# Editing a nanobody against a Streptomyces DUF5133 protein

The target was a DUF5133 domain-containing protein from Streptomyces.

Target sequence: MLLPDKPQVAFLLERYRAWERLMLANPSNGTVRGRFEDTAYTLCVLMGRRSAREAALAAEHYLGTRKSPCTVSDPLG

Starting nanobody, numbered sequentially along the chain: QWQLVESGGGLVQAGGSLRLSCTASGFTFSDYGMGWYRQTAGNEREWVAFIYRSGGTDYADSVKGRFTISRDNAKNTVYLQMNSLKPEDTAVYYCAANSLYSEYTSWGQGTPVTVSS

The two are predicted to dock like this:
Amino acid sequence: MLLPDKPQVAFLLERYRAWERLMLANPSNGTVRGRFEDTAYTLCVLMGRRSAREAALAAEHYLGTRKSPCTVSDPLG
Amino acid sequence: QWQLVESGGGLVQAGGSLRLSCTASGFTFSDYGMGWYRQTAGNEREWVAFIYRSGGTDYADSVKGRFTISRDNAKNTVYLQMNSLKPEDTAVYYCAANSLYSEYTSWGQGTPVTVSS
């Protein structure tokens, strides 16, 4: 079974969240919107979802379910 | 159905350069982001670089500034220019389209890269 590569999912989710934040802060900036739409589309295709919101939630679940033990505090390690 | 063929690997001395190519068929190449991944024996495959359908790029921290991904949609080809190679870059390199579906299996044989110290 071929699963999405976890580092790829993690990277794309991080980029999606970063551009989402910038777009919410700059809703009329066409460049920011274009980059957000790029990451949103790519994440949807990767996660097999129809909306970016659902794709992001699926990505978070997938990463949390399959990760090495996560850090529960700030970078304590 | 979807076919991805990697080429361009080889043996190179540390500090050297290689250019990998990946030619795609069986799907509308320009609609998809494309990524490069690598795998060493006994380890999980790791993401290296990604190019969005719009041409935007992102890189894993370990290769930033040394590797450049690019695409030529007319040739259905994605490239990875690898400069300043280190022994740690030794791996089999694979390309993939960003697809959920397991039928593909964009993981072919890959193209091996060996960087000697």

All structures and binding effects described here were computed, not measured.

## 1. Positions 31, 98 and 105

The predicted annotation for the binder was that p.Asp31Ile, p.Asn98Ser and p.Thr105Ile made it bind worse than the starting design, which served as the template.

In the binder's CDR3 loop, Asn98 had rested against target Thr42 and hydrogen-bonded to its backbone, while Thr105 had made no lasting contact. CDR1 Asp31 had only grazed target Tyr41. The smaller serine may have underfilled the space beside Thr42, but the variant could not be placed reliably on the target, so its contacts were unknown.

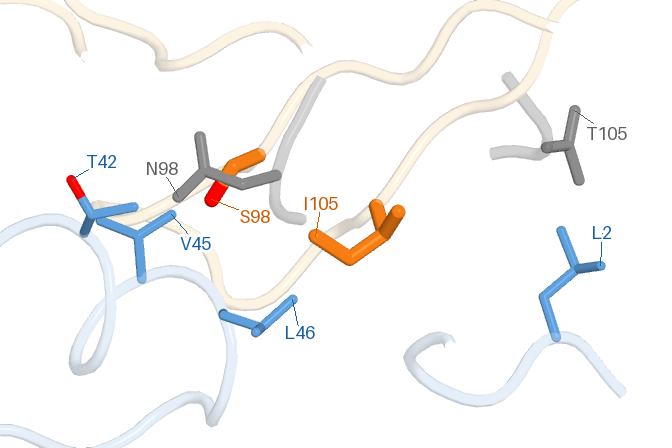
Edits p.Asn98Ser and p.Thr105Ile are overlaid on the template pose near target Leu2, Thr42, Val45 and Leu46, with old side chains gray, new ones orange and target residues blue. In every panel, a dashed line is a polar contact in that particular model; the text counts only contacts that most of the models share.

## 2. Positions 31, 52 and 104

The predicted affinity class for p.Asp31Val, p.Tyr52Gln and p.Tyr104Phe was compromised.

CDR2 Tyr52 had lain across the helical target residues Asp38, Thr39 and Thr42, whereas binder Asp31 and Tyr104 had only brushed the target. Glutamine cannot supply a broad aromatic face, which made position 52 the likeliest culprit, although no dependable pose emerged to confirm this.

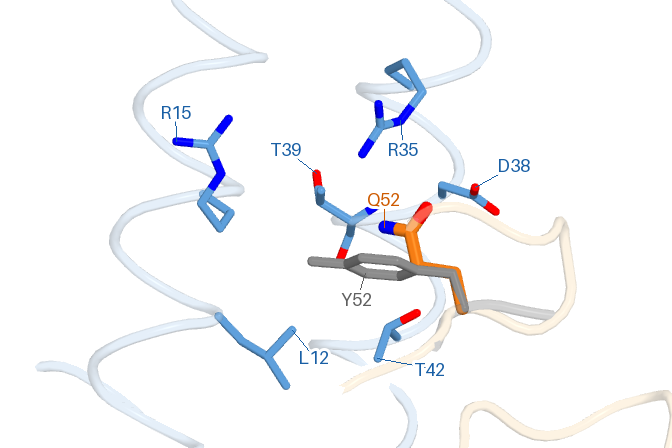
Edit p.Tyr52Gln is overlaid on the template pose near target Asp38, Thr39 and Thr42.

## 3. Positions 52, 53 and 100

Our model suggested that p.Tyr52Thr, p.Arg53Asp and p.Leu100Met hindered recognition of the target.

All three edits replaced contacting residues. Besides removing the binder's Tyr52 ring, they took CDR2 Arg53 away from target Tyr41 and CDR3 Leu100 away from target Pro4. The new arrangement was uncertain, but two shorter CDR2 side chains, one with its charge reversed, plausibly covered the helix less well.

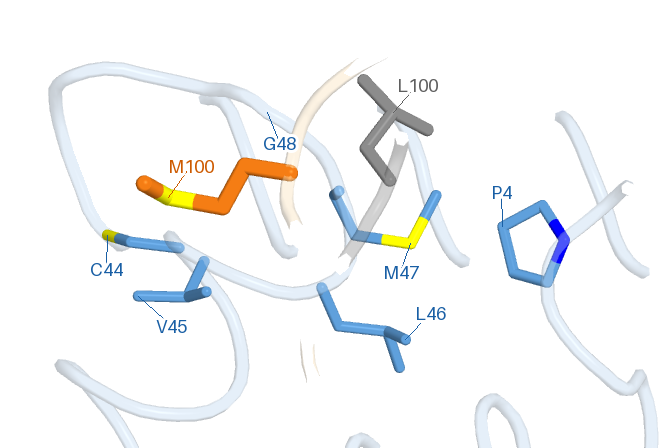
Edit p.Leu100Met is overlaid on the template pose near target Pro4, Val45 and Leu46.

## 4. Positions 54, 58 and 59

With p.Ser54Gly, p.Asp58Ala and p.Tyr59Phe, the binder was predicted to grip the target worse.

In CDR2, Ser54 had hydrogen-bonded to target Asp38, and Asp58 had formed a salt bridge with target Arg15. Its neighbor Tyr59 had no consistent partner. Glycine lacks the hydroxyl and alanine the charge, so losing these polar links was a reasonable explanation, though the variant gave no trustworthy complex.

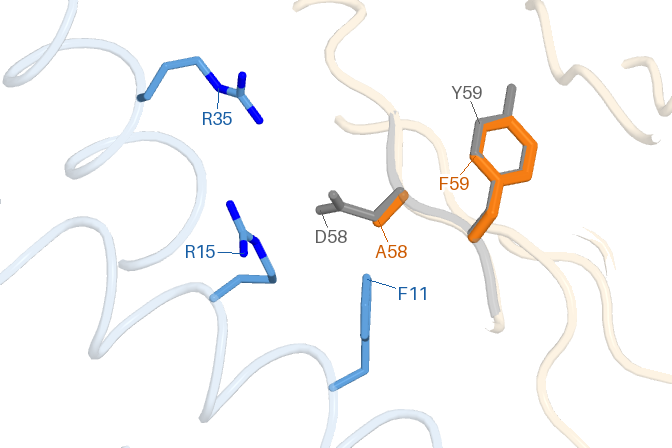
Edits p.Asp58Ala and p.Tyr59Phe are overlaid on the template pose near target Phe11, Arg15 and Arg35.

## 5. Positions 52, 53 and 59

The variant carrying p.Tyr52Asn, p.Arg53Met and p.Tyr59Met was annotated as affinity-lowering in the predictions.

Its binding geometry was unresolved. Methionine could in principle mimic the long stalk of binder Arg53 against target Tyr41, but asparagine was probably too small to span the helix surface that binder Tyr52 had covered.

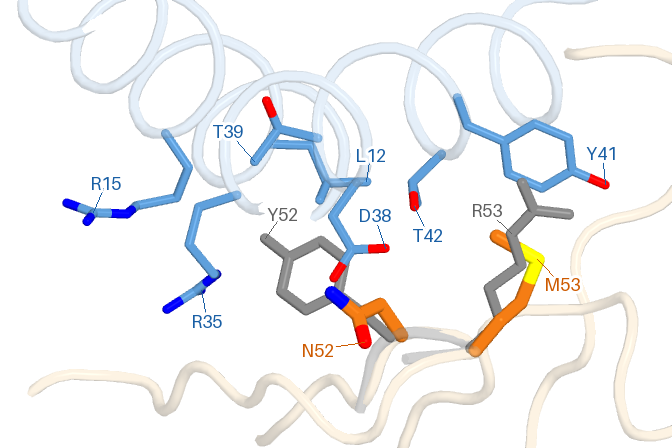
Edits p.Tyr52Asn and p.Arg53Met are overlaid on the template pose near target Asp38, Thr39, Tyr41 and Thr42.

## 6. Positions 56, 98 and 100

Let's talk about p.Gly56Arg, p.Asn98Val and p.Leu100Asp. Together they hurt predicted binding.

CDR2 Gly56 had made no regular contact, while binder Asn98 and Leu100 had met target Thr42 and Pro4, respectively. A charged aspartate may have suited the nonpolar surroundings poorly, or arginine may have been hard to accommodate. With three simultaneous edits and no reliable pose, none could be blamed individually.

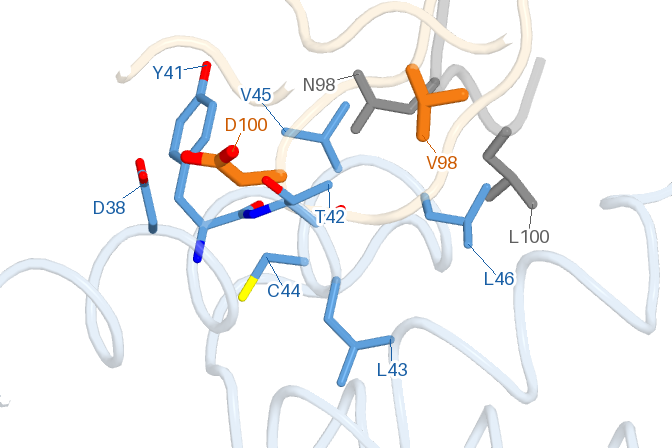
Edits p.Leu100Asp and p.Asn98Val are overlaid on the template pose near target Thr42, Val45 and Leu46.

## 7. Positions 52 and 59

The computed annotation was that p.Tyr52Glu and p.Tyr59Leu made the nanobody bind worse.

Of these two CDR2 tyrosines, only Tyr52 had steadily touched the target. Glutamate removed its ring and would have brought a negative charge near target Asp38. Lost packing and repulsion were both plausible, although the variant's placement remained uncertain.

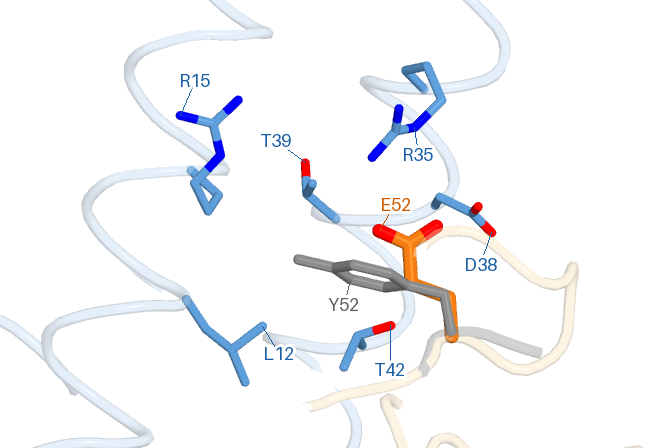
Edit p.Tyr52Glu is overlaid on the template pose near target Arg35, Asp38, Thr39 and Thr42.

## 8. Positions 98 and 100

The predicted affinity class for p.Asn98Val and p.Leu100Pro was greatly improved.

Binder Val98 gave up asparagine's hydrogen bond but stayed against target Thr42 and also reached Leu12 and Leu46. Binder Pro100 settled on target Val45, whereas leucine had touched Pro4, and the backbone of binder Ala97 gained a hydrogen bond to target Gln8.

A compact hydrophobic side chain apparently suited the leucine-lined patch, and proline may have stiffened CDR3 in a useful shape. Valine had also appeared in variant 6, so its company evidently mattered. Both edits were carried forward as the new template.

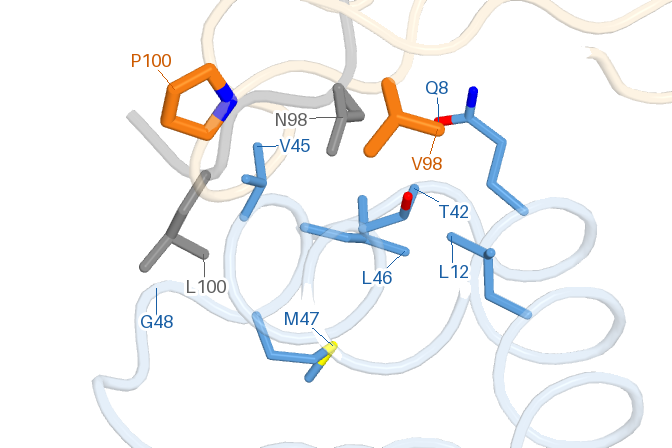
Edits p.Asn98Val and p.Leu100Pro are shown with target Gln8, Leu12, Thr42, Val45 and Leu46.

## 9. Positions 53, 100 and 102

Our model suggested that p.Arg53Ser, p.Pro100Leu and p.Ser102Thr severely hindered recognition.

In the template, binder Arg53 had leaned on target Tyr41, and binder Pro100 on target Val45. CDR3 Ser102 had touched target Pro4 and hydrogen-bonded to the Asp5 backbone. No convincing pose survived the edits. Losing proline's rigidity or arginine's reach may have been responsible, and retaining binder Val98 did not compensate.

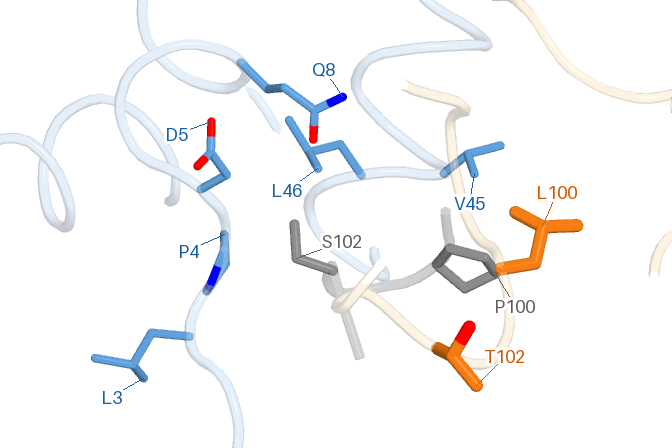
Edits p.Pro100Leu and p.Ser102Thr are overlaid on the template pose near target Pro4, Asp5 and Val45.

## 10. Positions 53, 54 and 57

With p.Arg53Lys, p.Ser54Arg and p.Thr57Ser, the binder's modelled grip was far worse.

The nanobody adopted a different pose. Its Lys53 formed a salt bridge with target Glu37 in place of the packing against Tyr41. Binder Arg54 found nothing to replace serine's hydrogen bond to target Asp38, and binder Ser57 lost a faint contact with target Arg35. One new charge pair apparently could not make up for the original CDR2 fit.

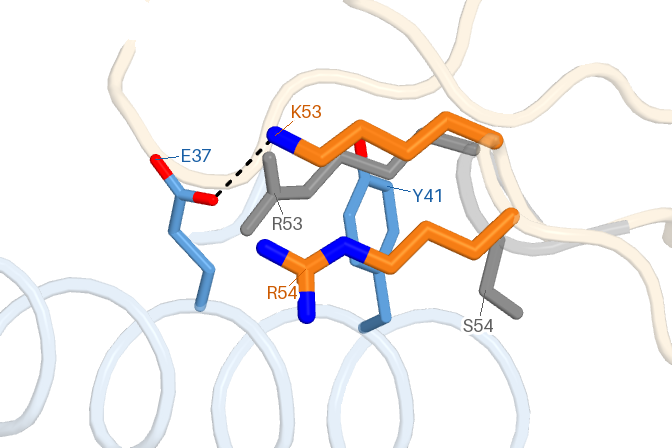
Edits p.Arg53Lys and p.Ser54Arg are shown near target Glu37 and Tyr41, with the old binder laid onto the new pose.

## 11. Positions 57, 99 and 102

The variant carrying p.Thr57Glu, p.Ser99Val and p.Ser102Arg was annotated as affinity-enhancing in the predictions.

The edited residues' contacts did not explain this. Like their predecessors, binder Glu57 only skimmed target Arg35, and binder Val99 only skimmed target Val45 and Leu46. Binder Arg102 even lost serine's contacts with target Pro4 and Asp5. Elsewhere, however, binder Asp58 gained packing against target Trp19. A subtle loop adjustment, or attraction between the new glutamate and target Arg35, may have contributed. All three edits entered the template.

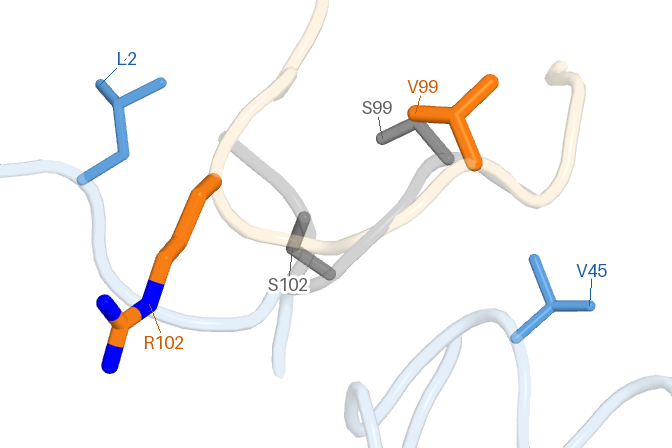
Edits p.Ser102Arg and p.Ser99Val are shown near target Leu2 and Val45, with the old binder laid onto the new pose.

## 12. Positions 53 and 57

Let's turn to p.Arg53Tyr and p.Glu57Gln. They hurt predicted binding badly.

Locally, little changed: binder Tyr53 still lay against target Tyr41, and binder Gln57 still grazed target Arg35. In CDR3, though, Tyr101 lost its backbone-to-backbone hydrogen bond with target Leu46. Removing two charges may have altered how the binder sat, but the contacts only partly accounted for so large a drop.

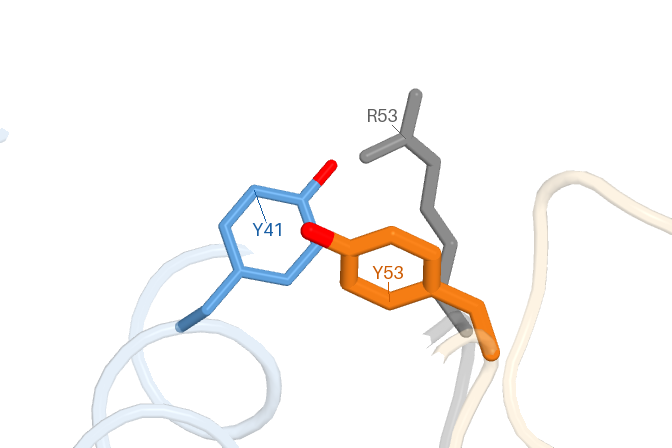
Edit p.Arg53Tyr is shown beside target Tyr41.

## 13. Positions 56 and 102

The predicted annotation was that p.Gly56Trp and p.Arg102Trp left binding about the same.

Where glycine had scarcely reached the target, binder Trp56 pressed against target Trp19, Arg35, Asp38 and Thr39. Binder Trp102 added a contact with target Gly48. In exchange, binder Tyr52 lost its contact with target Arg35, and binder Asp58 lost both its hydrogen bond and its packing with target Trp19. Gains and losses seemed to cancel, and neither tryptophan was kept.

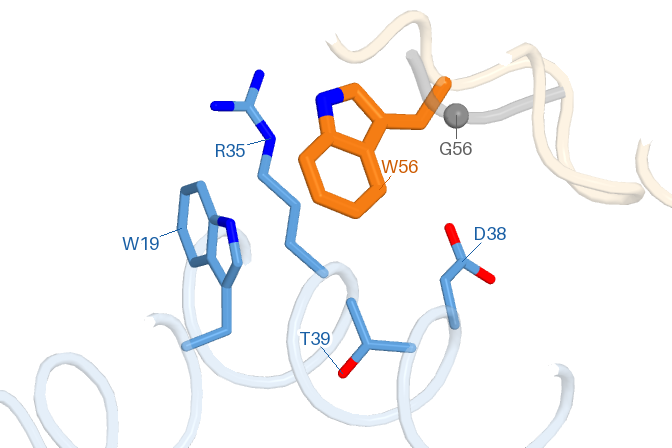
Edit p.Gly56Trp is shown with target Trp19, Arg35, Asp38 and Thr39.

## 14. Positions 54, 98 and 103

The computed affinity class for p.Ser54Asn, p.Val98His and p.Glu103Ala was heavily compromised.

Binder Val98 had nestled among target Leu12, Thr42 and Leu46, where a larger, more polar histidine probably fitted poorly. Asparagine may also have disturbed the hydrogen bond from binder Ser54 to target Asp38. CDR3 Glu103 had lacked a steady partner. The variant's own contacts could not be established.

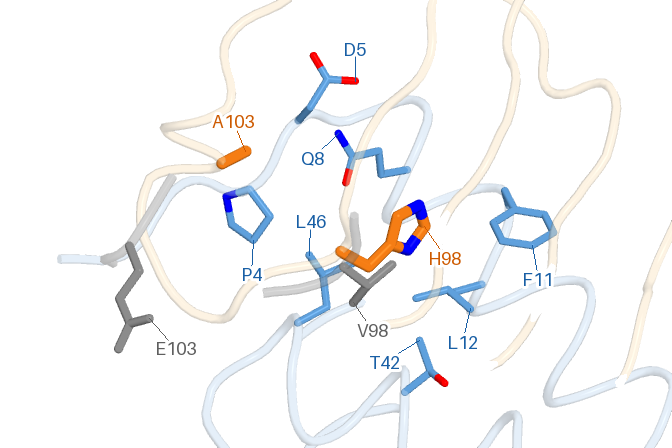
Edits p.Val98His and p.Glu103Ala are shown with target Pro4, Gln8, Leu12, Thr42 and Leu46.

## 15. Positions 54 and 58

Our model suggested that p.Ser54Ile and p.Asp58Asn strongly hindered recognition.

Isoleucine removed the hydroxyl that had engaged target Asp38. Asparagine kept roughly the shape of binder Asp58, which had contacted target Trp19, but lacked the charge for its salt bridge with target Arg15. Although no clear pose emerged, the result echoed variant 4 and suggested that at least one of these two CDR2 residues was important.

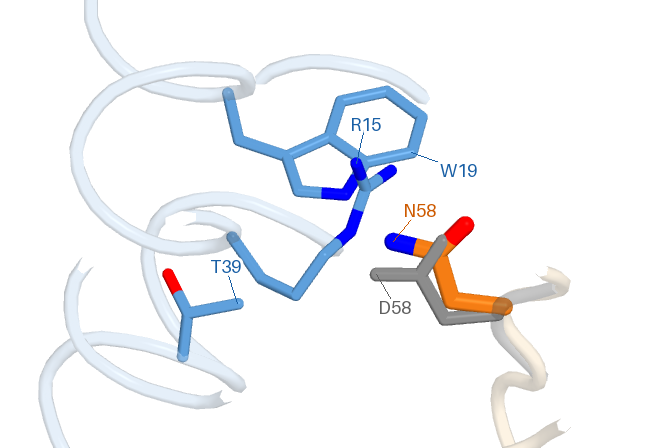
Edit p.Asp58Asn is overlaid on the template pose near target Arg15, Trp19 and Thr39.

## 16. Positions 56, 101 and 104

With p.Gly56Tyr, p.Tyr101Leu and p.Tyr104Asp, the binder was expected to grip the target far worse.

CDR3 Tyr101 had bridged target Leu2, Leu3, Pro4 and Leu46, while binder Tyr104 had also covered target Leu2. A smaller leucine and a charged aspartate probably matched this nonpolar surface poorly. Bulk at binder position 56 had been tolerated in variant 13, which pointed toward the CDR3 edits, but the complex was too uncertain to confirm it.

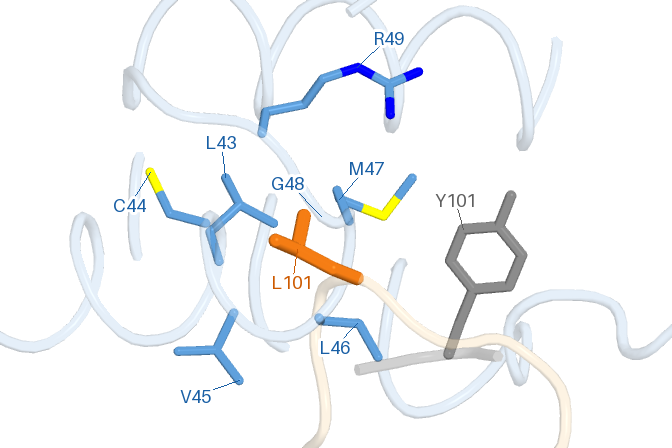
Edit p.Tyr101Leu is overlaid on the template pose near target Val45, Leu46, Met47 and Gly48.

## 17. Positions 50, 53 and 100

The variant carrying p.Phe50Leu, p.Arg53Ile and p.Pro100Val was annotated as sharply affinity-lowering in the predictions.

CDR2 Phe50 had spanned target Phe11 and Thr42, while binder Arg53 and Pro100 had met target Tyr41 and Val45, respectively. All three replacements were hydrophobic, yet the variant found no well-defined pose. Shape, reach and loop rigidity may have counted for more than hydrophobicity alone.

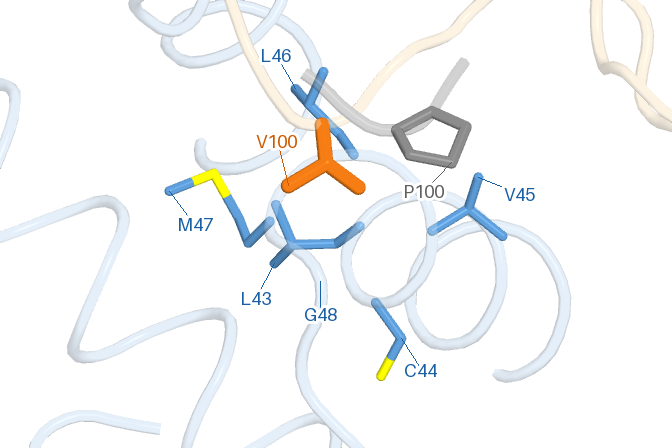
Edit p.Pro100Val is overlaid on the template pose near target Cys44, Val45 and Leu46.

## The resulting design

Variant 11 was the best overall and was predicted to bind far better than the start. It carried p.Asn98Val and p.Leu100Pro from variant 8, together with p.Thr57Glu, p.Ser99Val and p.Ser102Arg, and its interface was modelled with confidence.

Final sequence: QWQLVESGGGLVQAGGSLRLSCTASGFTFSDYGMGWYRQTAGNEREWVAFIYRSGGEDYADSVKGRFTISRDNAKNTVYLQMNSLKPEDTAVYYCAAVVPYREYTSWGQGTPVTVSS

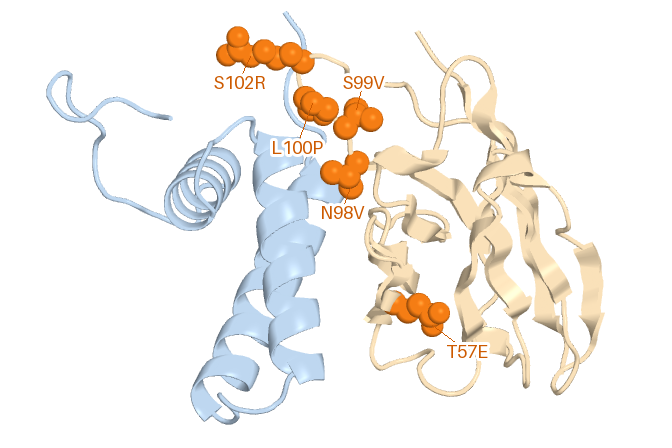
The whole final complex is shown with the target pale blue, the binder pale orange and the side chains that differ from the start as orange spheres.

## What this target wanted from a binder

In CDR3, the predictions favored compact nonpolar residues followed by aromatic ones. Valine at 98 fitted target Leu12, Thr42 and Leu46, and proline at 100 met target Val45. Tyrosines at 101 and 104 covered the target's N-terminal loop, while the backbones of binder Ala97 and Tyr101 hydrogen-bonded to target Gln8 and Leu46, respectively.

In CDR2, they favored keeping aromatic rings at 50 and 52 against the target's helices, arginine at 53 against target Tyr41, a small hydrogen-bond donor at 54 for target Asp38, and aspartate at 58 for target Arg15 and Trp19. The binder's framework contributed too, with Tyr37 and Trp47 on target Phe11 and Trp107 on target Asp5, although these were never edited.

The predictions disfavored variants that removed the contacting rings, replaced Arg53, disrupted the polar links at 54 and 58, put histidine at 98 or gave up Pro100. Adding bulk at 56 and 102 brought no net benefit. Because every variant combined edits, these preferences were firmer for groups of binder residues than for any one position.